# A minibinder on the surface of a Gilvibacter lipoprotein

The surface we are looking at combines a helical patch, rich in aliphatic side chains and bordered by charges, with neighboring strands and loops. It belongs to a SmpA/OmlA domain-containing lipoprotein from an unclassified Gilvibacter.

Here is the target: MKINFNILVLFFVFNNCTGQFNSDNWKNASSAIESRDNIRKNMVQDLMDNHLKESMTKEQILEMLGTPNNSSTENRVDRKVAKTLPDSLSAKKIVKLPKQDQANRIEELAKWRKAHAETMDLFIYNIGWAEMDPVFLYVRFEDSKVIDYWTGK

And here is our starting binder, with 69 residues and three helices: MIKYLSRRQLIKKAKKYLKELKKEKDKKKKGDIAKYLLIRIIAAMDNGIYSQEIEDFFNEAYKFKKEVQ

All structures and outcomes here are computed rather than measured, so real binding may differ. Each variant is built on the running best and compared with it, and edits are carried forward only where I say so.

## Helix 3 and the loop before it

We begin with E55N, where the binder's glutamate forms a salt bridge with target R113. After this edit, the binder is predicted to gain affinity over the starting design. Asparagine hydrogen-bonds to R113, and binder K65 picks up target A103 and I106. A shorter, neutral side chain may let helix 3 settle better. We keep E55N.

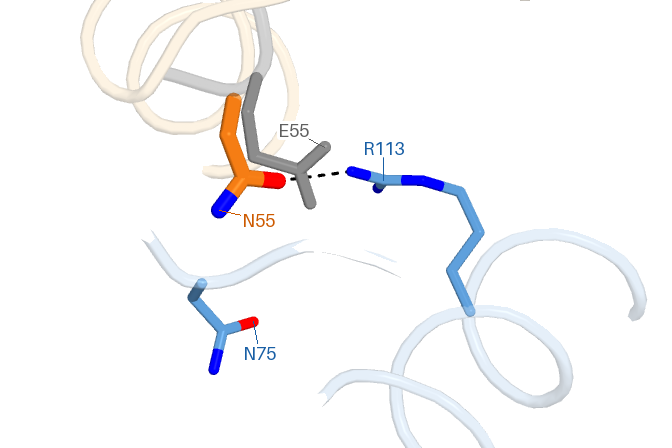
E55N beside target N75 and R113, with the old side chain in gray, the new one in orange and target residues in blue. Each close-up shows one of several predicted models, with close polar atoms joined by dashes; a bond that most other predictions lack is treated as absent in the text.

I49L changes a loop residue lying against target D133 and K153. Our model suggests that this hinders recognition. Leucine retains only K153, and neighboring binder Y50 rearranges its contacts, so isoleucine's branching may help shape the loop.

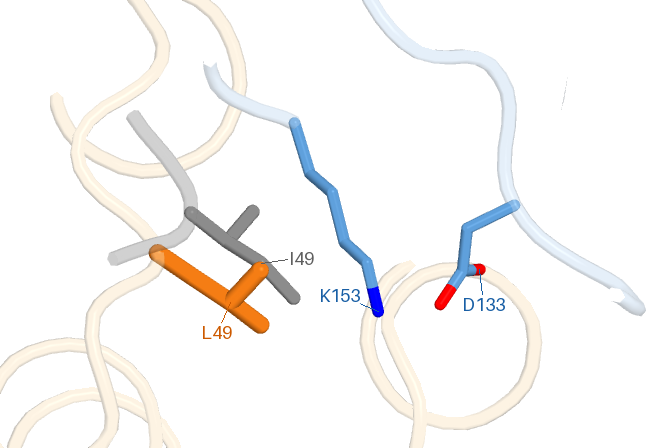
I49L with target D133 and K153.

## Helix 1 and the end of helix 2

R7K replaces an arginine whose backbone hydrogen-bonds to target D133 and which also bonds to the backbone of target K153. Per the model, binding moves downward. Both bonds survive, but binder I49 loses K153 and binder K65 loses its hold on I106. Charge alone apparently cannot stand in for arginine.

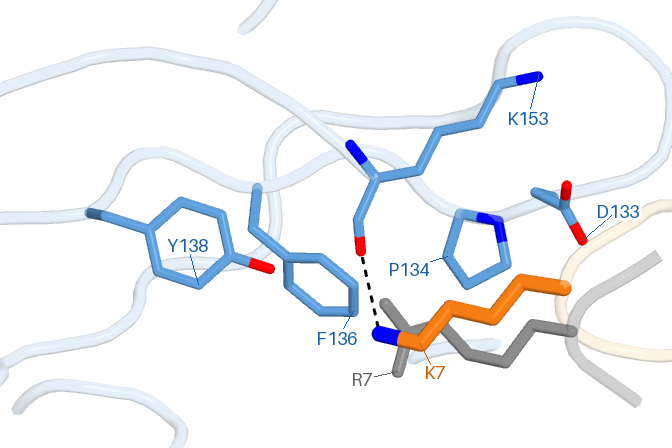
R7K with target D133, P134, F136, Y138 and K153.

Consider D46S, where aspartate rests on target S90 and hydrogen-bonds to the backbone of A91. This edit greatly worsens predicted binding. The binder adopts a different pose, with serine against target L109 and A110, suggesting that aspartate helps fix the original placement.

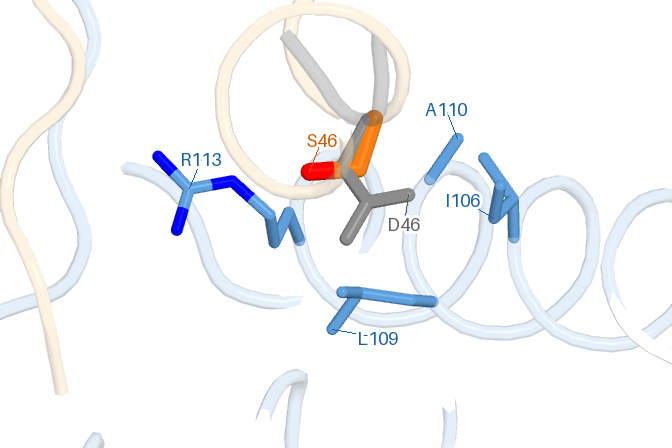
D46S with target I106, L109, A110 and R113, the old binder laid onto the new pose.

## The edges of the interface

In S6P+Q52E+K66F, the binder's serine touches target M132, its glutamine meets E74 and the N75 backbone, and its lysine pairs with E107. After these edits, we expect a loss in affinity. Proline and glutamate preserve the old contacts, while phenylalanine only grazes E107. The missing salt bridge or a new negative charge beside E74 could be responsible.

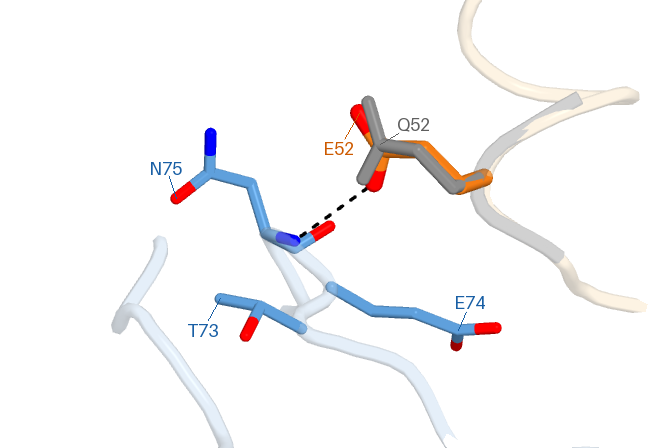
Q52E with target T73, E74 and N75.

## Helix 2 and its flanks

I39V shortens a side chain that sits on target V95. Our model suggests that this severely hinders recognition. Valine still touches V95, so the contacts don't explain the drop, though it may fill the space less well.

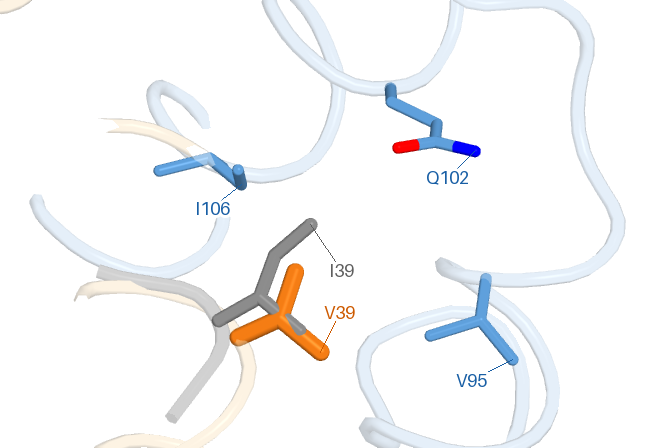
I39V with target V95, Q102 and I106.

M45F changes the methionine lying against target R113. Per the model, binding moves upward. Phenylalanine keeps the same partner, and its flat ring plausibly offers arginine a broader surface or a cation–π interaction. M45F joins the running best.

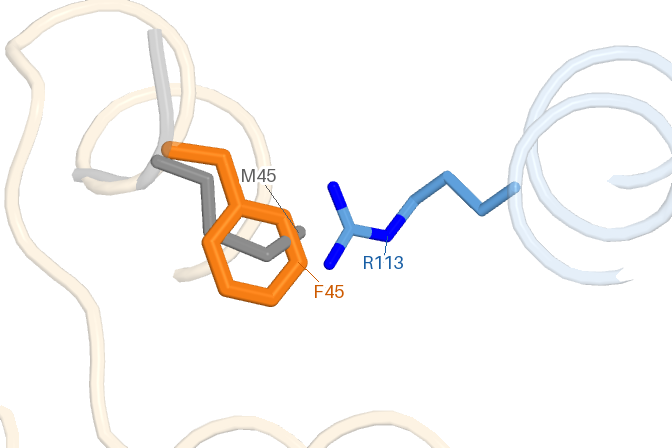
M45F with target R113.

Consider S6L, just ahead of helix 1, where serine only brushes target M132 and D133. Predicted binding worsens sharply, and the model finds no reliable placement for the binder. Such faint contacts don't account for that; leucine might disturb the start of the helix.

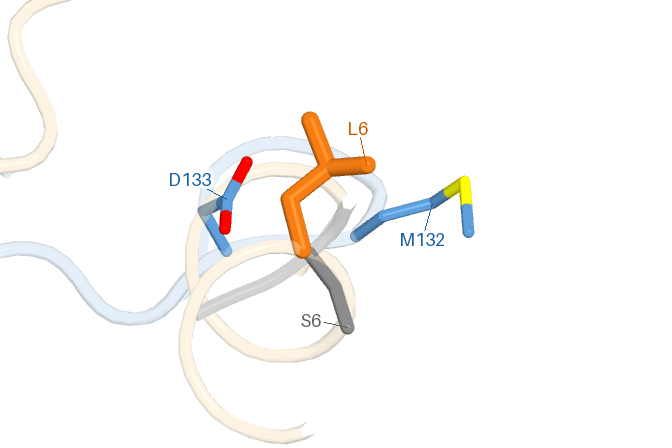
S6L with target M132 and D133, the variant laid onto the earlier design's pose.

N55M revisits the asparagine, which now only skims target N75 and R113. After this edit, the computed affinity falls far below the running best. Methionine skims the same residues, so contacts offer little explanation. Perhaps a long, nonpolar chain suits this polar spot poorly.

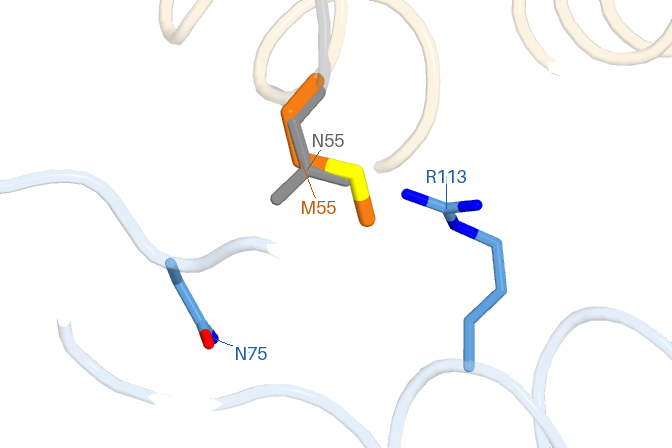
N55M with target N75 and R113.

L38F enlarges a leucine resting on target I106. Our model suggests that this strongly hinders recognition. The ring still meets I106, but binder K65 loses A103 and I106, as though the added bulk crowds helix 3 away.

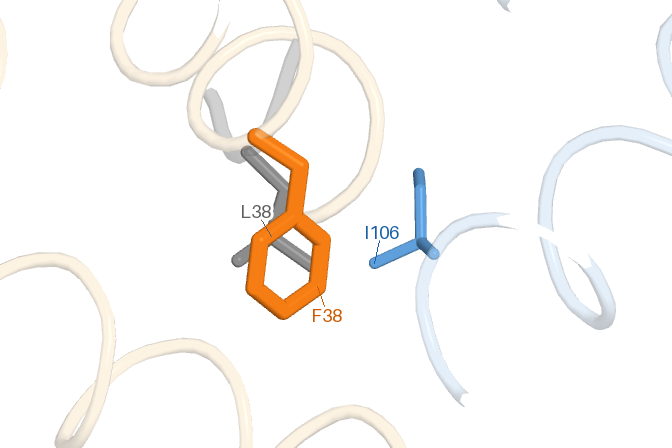
L38F with target I106.

## The termini and the helical face

In I2E+Y4Q+Q69L, the binder's isoleucine covers target A91 and V95, its tyrosine has no lasting partner, and its glutamine grazes E107. Per the model, binding moves steeply downward. None of the new residues holds a stable contact, although binder M1 reaches V95. Putting a charge by that hydrophobic patch may cost the most, but the edits aren't tested separately.

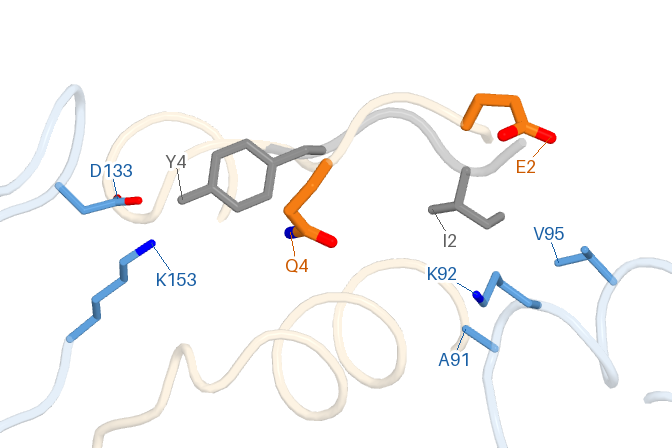
I2E and Y4Q with target A91, K92, V95, D133 and K153.

Consider D32F+I42T+F58H. Binder D32 brushes target K99, I42 nestles among A91, I106 and L109, and F58 lies on A110. Together the edits greatly worsen predicted binding, leaving no dependable pose. Making hydrophobic contact residues more polar is a likely cause, though D32F may contribute.

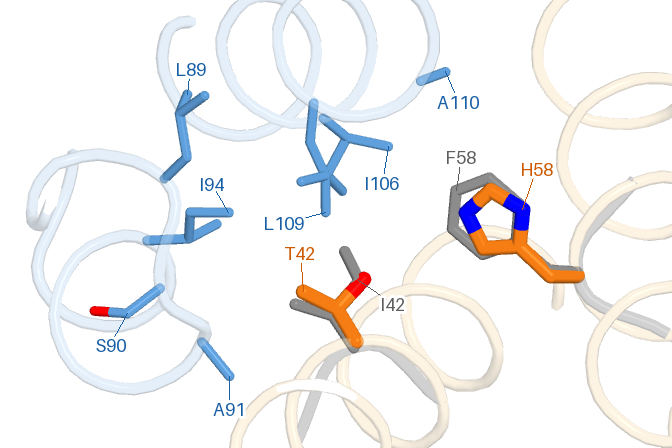
I42T and F58H with target residues including A91, I106, L109 and A110, the variant laid onto the earlier design's pose.

D32S+Y50E+K65H changes that same aspartate, a tyrosine meeting target R76 and the N75 backbone, and a lysine meeting A103 and I106. After these edits, we expect rough parity in affinity with the running best, which stays in place. Glutamate keeps R76, bonds to the V77 backbone and pairs with R113, while histidine retains only A103 and serine has no steady partner. Gains and losses may cancel.

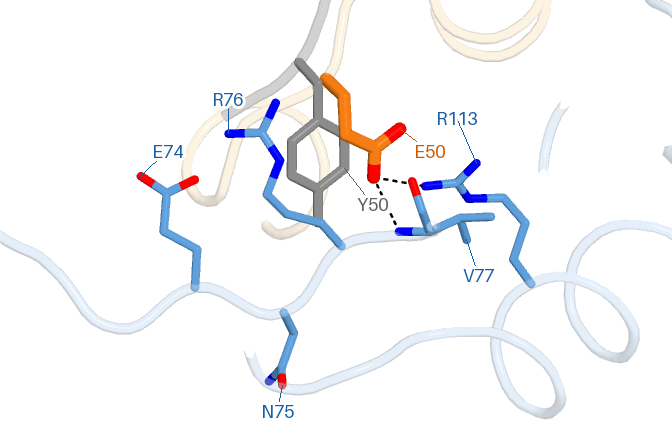
Y50E with target E74, N75, R76, V77 and R113.

In A43R+Q52A+N55S, the binder's alanine grazes target A91, its glutamine engages E74 and N75, and its asparagine skims N75 and R113. Our model suggests that the combination badly hinders recognition. The pose shifts: arginine bonds to target Y138 and K153 but sits near positively charged R76, alanine loses contact, and serine lands on I106. Binder R7 loses its hydrogen bonds, which the new contacts seemingly cannot offset.

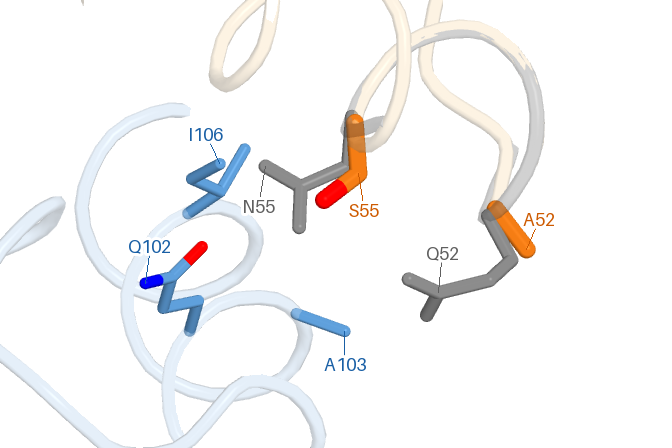
Q52A and N55S with target Q102, A103 and I106, the old binder laid onto the new pose.

## Around target I106

Y4F+L38F+Y62Q changes binder Y4, which has no regular partner, L38 on target I106, and Y62 on E107 and A110. Per the model, binding moves far downward, with no trustworthy pose. L38F is already unfavorable alone, so we can't tell what the other edits add.

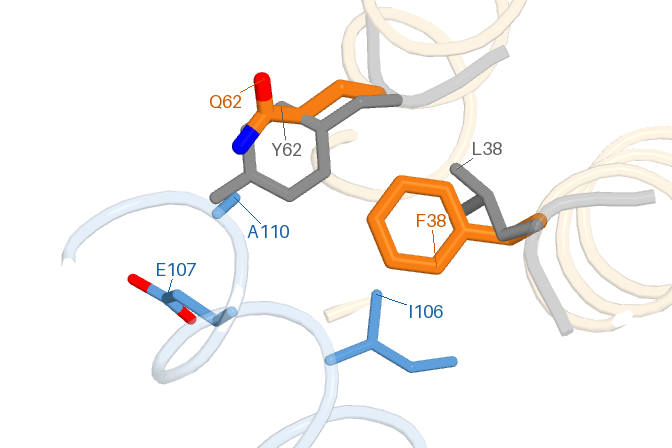
Y62Q and L38F with target I106, E107 and A110, the variant laid onto the earlier design's pose.

Consider K35I+V68S+Q69R. The binder's lysine hydrogen-bonds to target Q102, its valine has no consistent contact, and its glutamine grazes E107. This combination improves predicted binding. Isoleucine lies against target K99, Q102, A103 and I106, arginine forms a salt bridge with E107, and serine stays free. Broader packing and charge pairing could both help, and we carry the whole set forward.

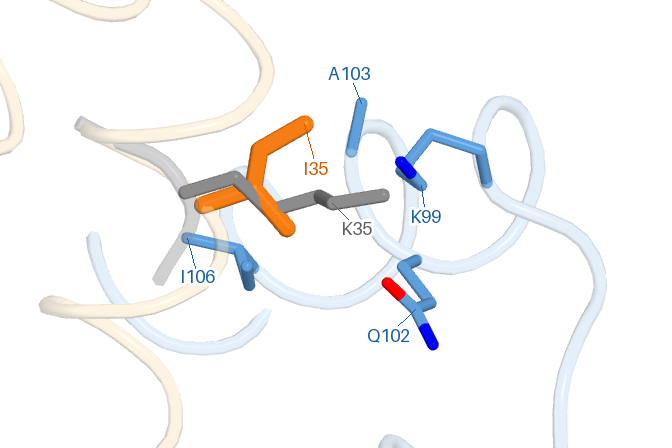
K35I with target K99, Q102, A103 and I106.

## The target's basic side chains

In F45I+Y50E+F58Y, binder F45 rests on target R113, Y50 meets N75 and R76, and F58 covers A110. After these edits, the model predicts a loss in affinity. Glutamate pairs with target R76 and reaches Y138, W150 and K153, but isoleucine and the new tyrosine make only glancing contacts. Looser packing may outweigh the polar gains.

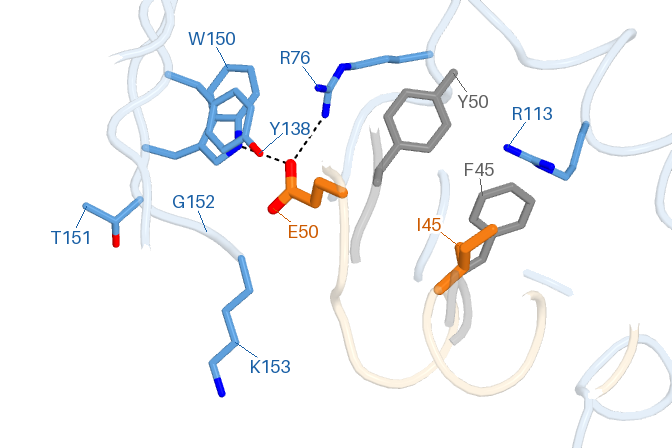
Y50E and F45I with target residues including R76, R113, Y138, W150 and K153.

R7M replaces the arginine that bonds to target D133 and K153 and now leans on P134 and F136. Our model suggests that this hinders recognition. Methionine keeps the backbone bond to D133, but merely touches K153 and leaves P134 and F136. Given the lysine result, arginine's reach and flat tip probably matter.

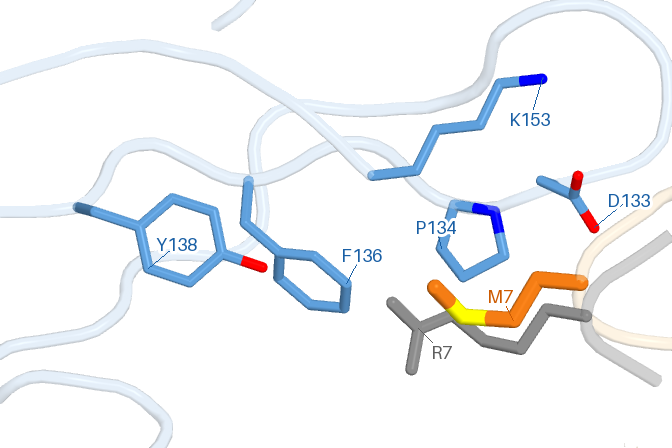
R7M with target D133, P134, F136, Y138 and K153.

F45L replaces the ring lying on target R113. Per the model, binding moves downward. Leucine scarcely reaches R113, which fits the idea that an aromatic face serves better here than methionine or a branched chain.

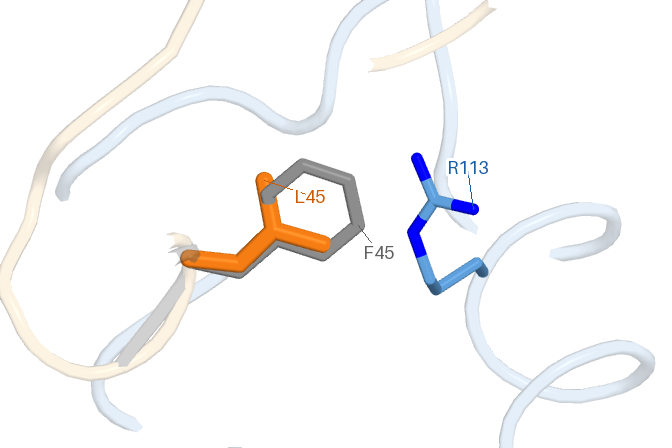
F45L with target R113.

## What this surface wants

The best design overall carries K35I+M45F+E55N+V68S+Q69R. It has a confidently modelled interface and is predicted to bind far better than the start.

Its sequence is: MIKYLSRRQLIKKAKKYLKELKKEKDKKKKGDIAIYLLIRIIAAFDNGIYSQEINDFFNEAYKFKKESR

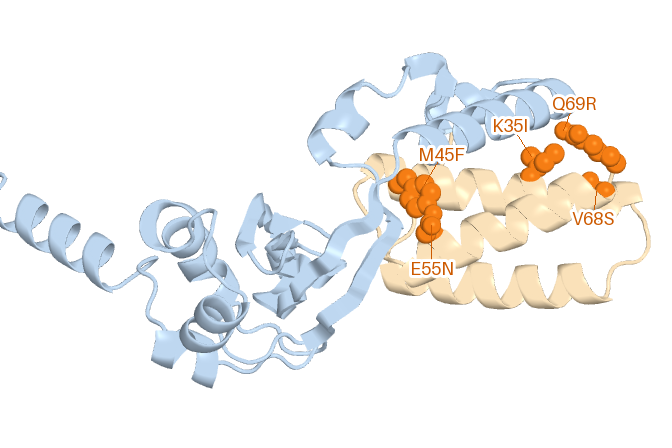
The final complex, with the target in pale blue, the binder in pale orange and side chains that differ from the start as orange spheres.

The predictions favor a closely fitted hydrophobic face. Binder I35, L38, I39 and I42 cover the patch around target A91, V95, I106 and L109, while F58 and Y62 lie over A110. Size matters here, since both enlarging L38 and trimming I39 are costly in the model.

Around that face, they favor an aromatic ring at binder position 45 against target R113, aspartate at 46 by the A91 backbone, isoleucine at 49, arginine at 7 and a small, neutral, polar asparagine at 55. Binder Y50 and Q52 supply hydrogen bonds to target N75. A positive residue near target E107 looks useful too, though that evidence comes only from combined edits.

The predictions argue against leucine at binder position 6, methionine at 55 and combinations that make the hydrophobic face more polar. Even a swap as mild as isoleucine to leucine, or arginine to lysine, can lower predicted binding on this surface.